A phenylalanine at the end of a helix, just ahead of a short loop, marks the site studied here on a putative bacterial transcriptional regulator. The binder is an antibody Fv. Nothing is measured in a lab: all structures and outcomes are computed predictions.

Target: MIKCHLSRLMGERKLKIIDVARGSGVPRHMVAKLYYETAKRIDLETIDRLCRFFNCQVGDLFEYIPEKHTDKQDETNQR

Starting design: VH: EVKLEESGGGLVQPGGSMKLSCVASGIPFEFQGLSWVRQSPEKGLEWVAEIKSKPQDYATHYAASVKGRFTISRDDSKSSVYLQMNNLRPEDTGIYYCTTGGGGINTLGYWGQGTSLTVSS VL: DIVLTQSPASLAVSLGQRATISCRASESVKKGNINRMNWFQQRPGQPPKLLIYAASRLFSGVPARFSGSGSGTDFSLNIHPMEEDDTAMYFCQQSYKLPLTFGGGTKLEIK

Computed backbone of the complex, before any changes:
Amino acid sequence: MIKCHLSRLMGERKLKIIDVARGSGVPRHMVAKLYYETAKRIDLETIDRLCRFFNCQVGDLFEYIPEKHTDKQDETNQR
Amino acid sequence: EVKLEESGGGLVQPGGSMKLSCVASGIPFEFQGLSWVRQSPEKGLEWVAEIKSKPQDYATHYAASVKGRFTISRDDSKSSVYLQMNNLRPEDTGIYYCTTGGGGINTLGYWGQGTSLTVSS
Amino acid sequence: DIVLTQSPASLAVSLGQRATISCRASESVKKGNINRMNWFQQRPGQPPKLLIYAASRLFSGVPARFSGSGSGTDFSLNIHPMEEDDTAMYFCQQSYKLPLTFGGGTKLEIK
């Protein structure tokens, strides 16, 4: 499965959804979907804008977790 | 394109004061943490101070060697960060760099060209 | 304070060969699953430039011939193949806790 780490990156800087939307130019509703982990599709442009805003790589936003390592314990989810 | 430009360095006598400025462009400044890092032949690269962004209440932190003498501040409307340096000592001599956050917590991603400070009689 | 010890202090490498620079931290810089170790390049007369963050992640615009590895206290920067423009000082830097600290540097040059 693919884990989205946007909420963790935001928590490290205490950023709100509106702050990321304003700073990155990504629509607020898309930031919210990524924050609450309800998005199933994402544009490459959205990934680009988030990486520029956080000054990070795609691998910092998204992590592939093989099924053998997807226990019920969620190590990276902050709330 | 990210650009940081420091100014305000120069020659100052021990016990004197100096204020450094740094203007940033090409970044979402109001959401970035800022730091000052200095470099000298004797001590190498040395982190001096940081100031967090508004979501973190503009919290400040200082290296022990400058605490009580230096004050970091920022003006988000001018995309600027400042370093007020009081009671300067010869060991404060060096090149002072303005930096922003990078990829990851407390990473120093972008750097200015630096401004030179010499504290000498 | 976390002390970072780089080795070697100086290194000469032939064009096209591999350069390896080591950094040892006086205590672990790993928080959770993330190693808080970074690598910088500084060419003469220029500011430091971030190459690698989180031990192994390439910063924006950095060529893939740079790579980082290690965990906990022991870290390495690799440059392969070595190119003319790679002549510089290299520094490790930890972002695990304040004060942020740097290694003493490694001078890399063409043999």

Binder residues carry H: (heavy) or L: (light) and are numbered sequentially along each chain; target residues have no prefix. Each trial modifies the template, the best design so far.

Problem. Is the variant with H:G101E and L:F59W predicted to improve on the template?

Solution. Yes, it is. In CDR-H3, glycine makes no steady contact, whereas glutamate forms a salt bridge with R13 and a backbone hydrogen bond to N55. In CDR-L2, phenylalanine rests on N55, while tryptophan only grazes N55 and Q57. The new charge pair is a plausible cause, though the replacements are not separated. Both are kept.

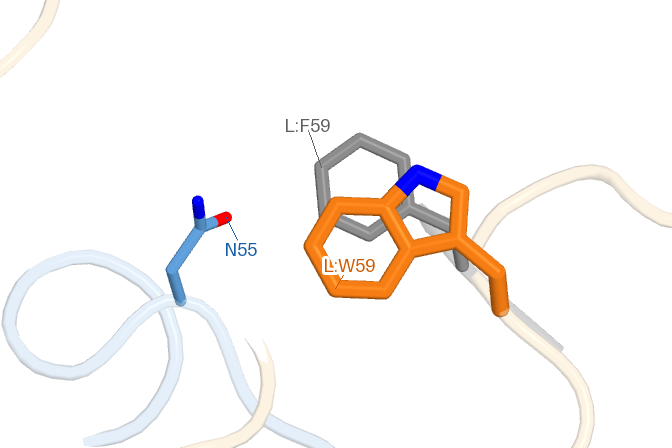
L:F59W beside N55, with the old side chain gray, the new one orange and target residues blue. Here and below, any dashes link polar atoms that lie close in one sampled model; the text counts only contacts that most of the models share.

Problem. Do H:Y110F and L:S60G improve or worsen predicted binding?

Solution. They improve it, and both join the template. Losing its hydroxyl leaves the CDR-H3 ring against N55, and L:60 in CDR-L2 skims Q57 as before. The framework residue L:Y53 gains packing on Q57, so trimming these side chains may help a neighbor settle.

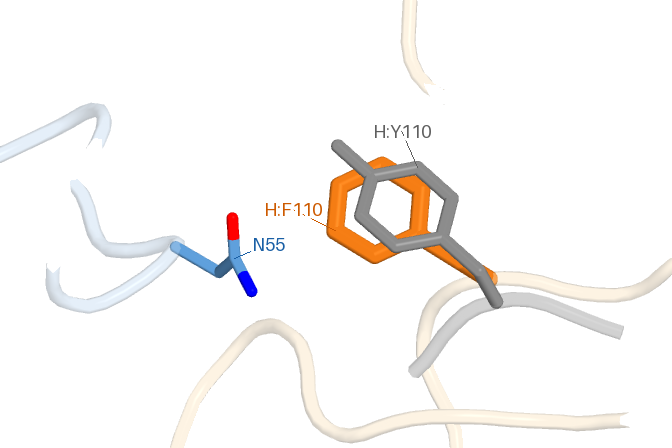
H:Y110F beside N55.

Problem. Are H:F31S and H:G104F expected to strengthen or weaken the complex?

Solution. They weaken it greatly. In CDR-H1, H:F31 spans L15, D19, G23 and F53; serine reaches only F53. The new CDR-H3 phenylalanine meets R8 and its neighbors gain backbone hydrogen bonds, but H:E101 loses its salt bridge. These gains apparently cannot repay the losses.

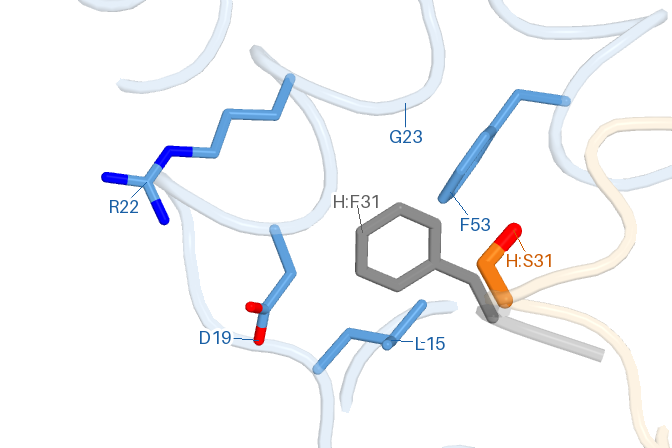
H:F31S with L15, D19, R22, G23 and F53.

Problem. Which is predicted to bind more tightly, the template or the variant with H:P28A and H:P55A?

Solution. The variant, which becomes the template. Alanine at H:28 in CDR-H1 still lies against F53. At H:55 in CDR-H2, packing on L15 gives way to light contact with R13, K14 and L15. H:Q32 gains a hydrogen bond to the F53 backbone, perhaps because removing prolines lets the loops adjust.

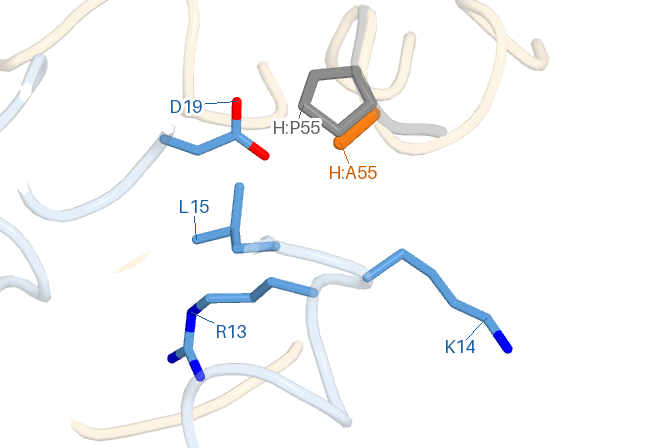
H:P55A with R13, K14, L15 and D19.

Problem. Is the variant with H:Q56V and L:W59Y a predicted improvement?

Solution. No, it is a large step backward. Glutamine in CDR-H2 lies along R13 and K14, while the shorter valine keeps only K14. L:W59 by now covers N55, C56 and Q57, but tyrosine merely brushes N55 and Q57. Reduced coverage in both places probably contributes.

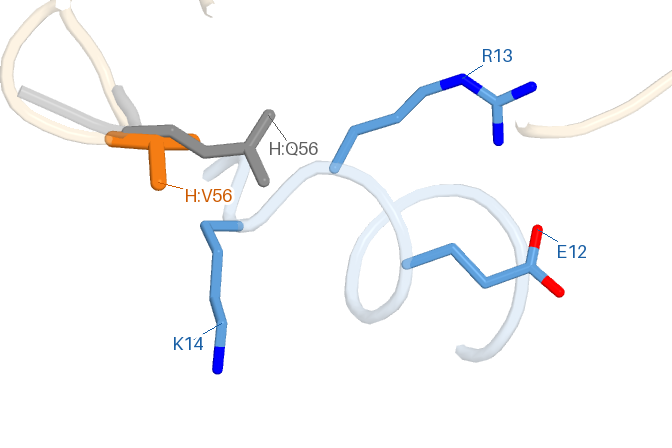
H:Q56V with E12, R13 and K14.

Problem. Do H:A55M and H:G102Y make modelled binding better or worse?

Solution. Much worse. Methionine reaches L15 and D19. Tyrosine, replacing a CDR-H3 glycine that skims N55, covers N55 through Q57 and hydrogen-bonds to the Q57 backbone. Yet H:Q56 loses packing on R13, L:Y53 on Q57 and L:W59 on N55. The added bulk seems to displace established contacts.

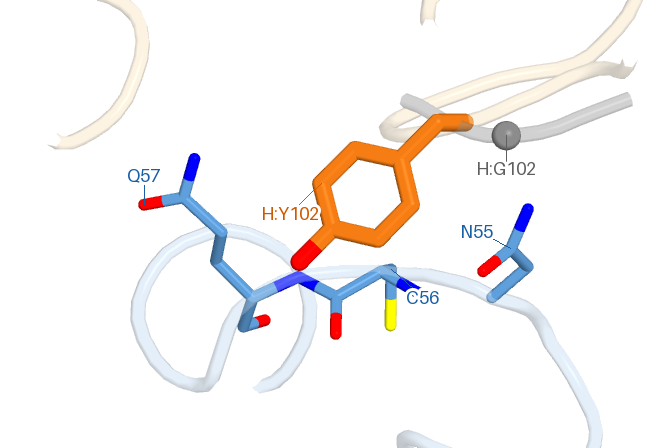
H:G102Y with N55, C56 and Q57.

Problem. Do H:I27V and H:F31R strengthen or weaken the predicted complex?

Solution. They weaken it sharply, leaving no reliable pose from which to read new contacts. In the template, H:I27 of CDR-H1 only grazes N55. Suspicion therefore falls more on H:F31R, which puts a flexible, charged chain where a ring lies against L15 and F53.

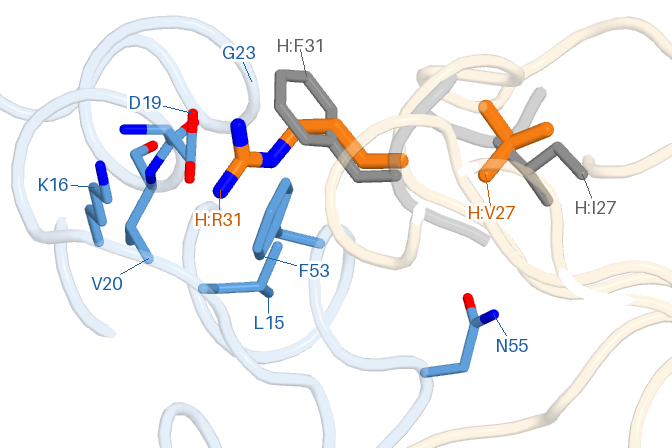
H:F31R and H:I27V laid onto the earlier design's pose, with L15, K16, D19, V20, G23, F53 and N55.

Problem. Compare the template with the variant carrying H:E30D, H:A55L, L:Y53W and L:R57K: which is expected to bind more tightly?

Solution. The template, by far; the variant cannot be placed with confidence. In the template, H:E30 of CDR-H1 pairs with R22, L:R57 of CDR-L2 pairs with D60, and L:Y53 hydrogen-bonds to D60. Aspartate and lysine keep the charges but alter reach, tryptophan lacks the hydroxyl, and leucine adds bulk near L15. Any of these could be responsible.

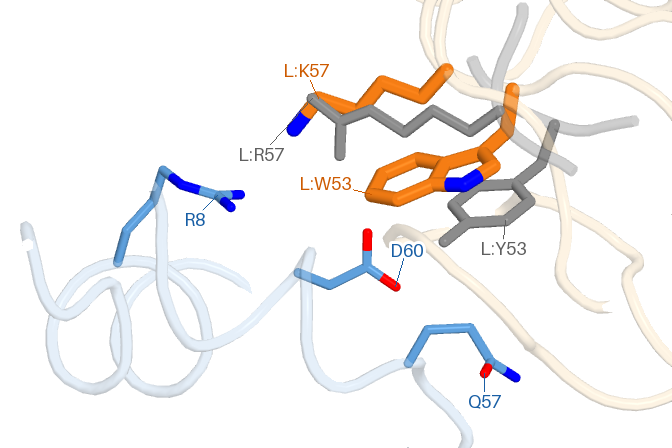
L:Y53W and L:R57K with R8, Q57 and D60.

Problem. Does the variant with H:I27H and L:W59L improve on the template in prediction?

Solution. No, it falls far behind. Histidine trades a faint contact with N55 for faint ones with G23 and R52, and H:Q32 loses its hydrogen bond to N55. Leucine only skims Q57, suggesting it is too small to replace tryptophan across this loop.

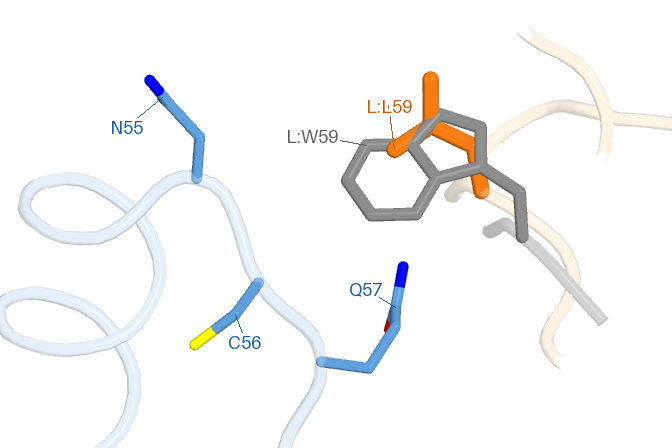
L:W59L with N55, C56 and Q57.

Problem. Are H:F31L and L:Y53N predicted to help or harm binding?

Solution. They harm it badly, and no dependable pose emerges. Leucine stays hydrophobic but lacks the flat face that meets L15, G23 and F53. Asparagine stays polar but may be too short to reach D60 while covering Q57. Either lost ring could matter.

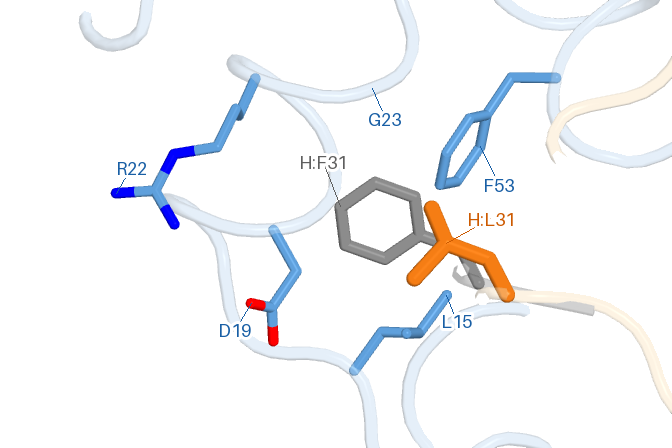
H:F31L with L15, D19, R22, G23 and F53.

Problem. Do H:G104Y and L:G60K make the modelled complex stronger or weaker?

Solution. Weaker. Where glycine grazes R13, tyrosine reaches L9 and hydrogen-bonds to D60; lysine at L:60 still only skims Q57. Meanwhile, H:E101 loses its bond to N55, L:Y53 its packing on Q57 and L:W59 its packing on C56. As with phenylalanine, a ring at H:104 appears to rearrange CDR-H3 at the expense of existing contacts.

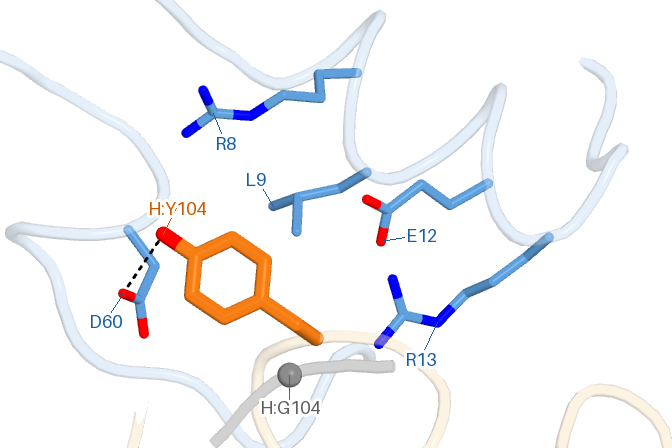
H:G104Y with R8, L9, E12, R13 and D60.

Problem. Which has the tighter predicted binding, the template or the variant with H:F31L, H:E101Q, H:F110V and L:L58T?

Solution. The template, by a wide margin; the variant has no trustworthy pose. It gives up the rings facing F53 and N55, along with the negative charge near R13. L:L58 in CDR-L2 has only slight contact with Q57 to lose. H:F31L again accompanies a lost pose, though it is never tested alone.

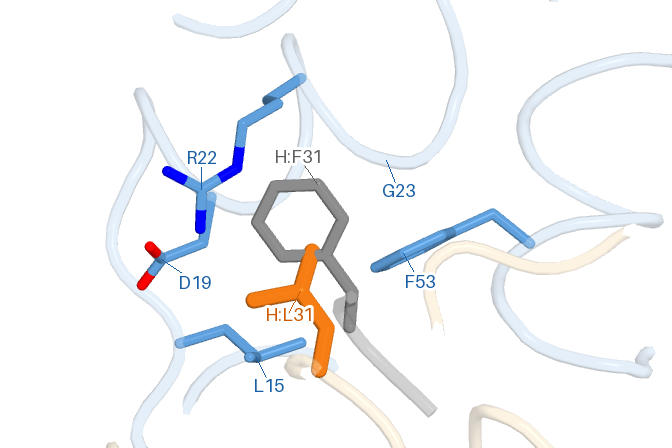
H:F31L against L15, D19, R22, G23 and F53.

Problem. Is the variant with H:G33S, H:F110Y, L:W59M and L:G60S a predicted improvement?

Solution. No, it is a step backward. H:33 in CDR-H1 makes no steady contact either way, H:110 stays on N55, and L:60 still skims Q57. Methionine, however, gives up tryptophan's broad coverage and just brushes Q57. New hydrogen bonds from L:Y53 and L:L58 to Q57 apparently do not compensate.

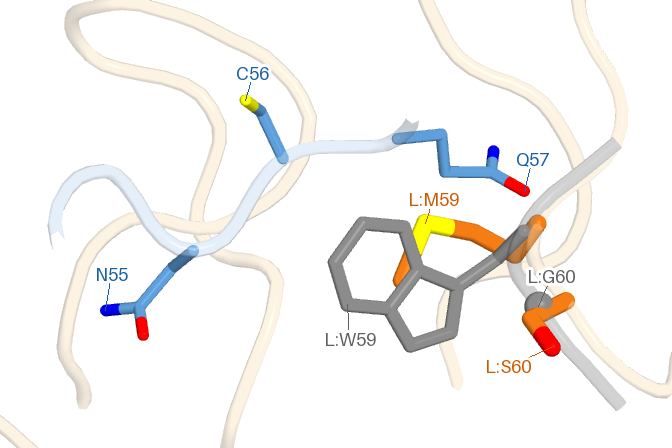
L:W59M and L:G60S with N55, C56 and Q57.

Problem. Do H:A28P, H:Q32K, L:G32D and L:I34L improve or worsen expected binding?

Solution. They improve it, and all are kept. The restored proline still rests on F53. Lysine keeps the hydrogen bond to the F53 backbone but drops the one to N55. In CDR-L1, aspartate brings a like charge near E12, leucine grazes R8 as isoleucine does, and L:R36 gains a salt bridge with E12 while approaching the positive R8. These mixed changes do not clearly explain the gain.

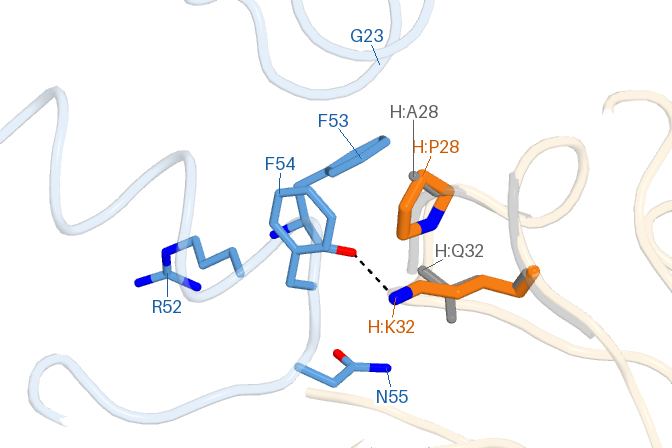
H:Q32K and H:A28P with G23, R52, F53, F54 and N55.

Problem. Are H:F110Y and L:W59F predicted to strengthen or weaken the complex?

Solution. They weaken it. Both restore starting residues. Tyrosine sits on N55 as phenylalanine does, but at L:59, packing on Q57 dwindles to light contact with N55 and Q57. The smaller ring may be the cause, although an effect of the returning hydroxyl cannot be excluded.

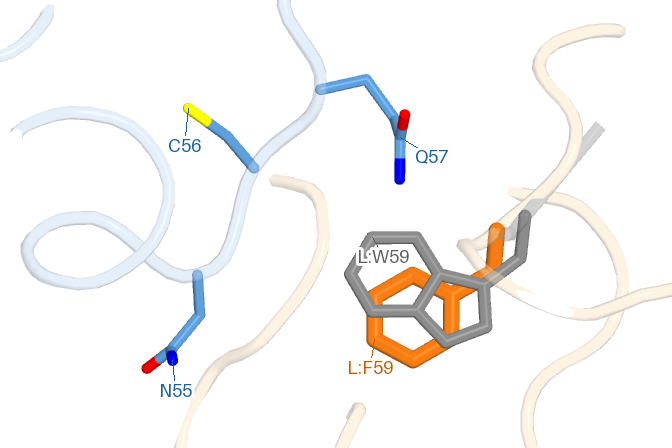
L:W59F with N55, C56 and Q57.

The best design overall comes from trial 14 and is predicted to bind far better than the start, with a confidently modelled interface. It carries H:Q32K, H:P55A, H:G101E, H:Y110F, L:G32D, L:I34L, L:F59W and L:S60G.

Final design: VH: EVKLEESGGGLVQPGGSMKLSCVASGIPFEFKGLSWVRQSPEKGLEWVAEIKSKAQDYATHYAASVKGRFTISRDDSKSSVYLQMNNLRPEDTGIYYCTTEGGGINTLGFWGQGTSLTVSS VL: DIVLTQSPASLAVSLGQRATISCRASESVKKDNLNRMNWFQQRPGQPPKLLIYAASRLWGGVPARFSGSGSGTDFSLNIHPMEEDDTAMYFCQQSYKLPLTFGGGTKLEIK

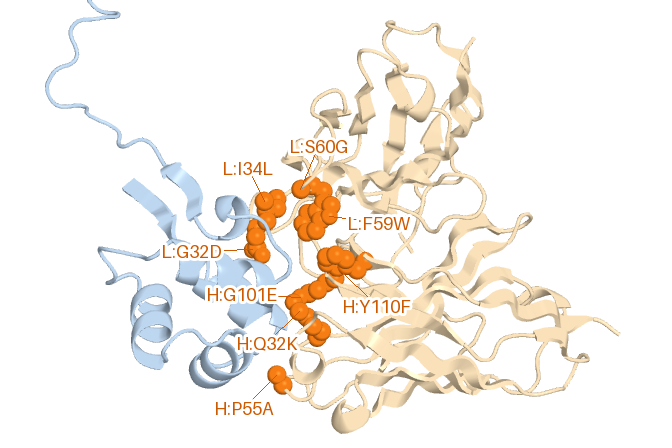
The whole final complex, with the target pale blue, the binder pale orange and side chains that differ from the start as orange spheres.

The predictions favor aromatic coverage of two patches: phenylalanine at H:31 against L15, G23 and F53, and H:F110, L:W59 and L:Y53 along the N55 to Q57 loop. Around these, they favor complementary charges, with H:E30 at R22, H:E101 at R13, L:R36 at E12 and L:R57 at D60. Hydrogen bonds from H:K32 to the F53 backbone and from L:Y53 to D60, plus H:Q56 lying along R13 and K14, complete the fit.

They disfavor replacing H:F31, shrinking L:W59, or putting bulky side chains at H:55, H:102 and H:104, where new contacts come with the loss of old ones. Every trial combines replacements, so these preferences are inferred from recurring patterns.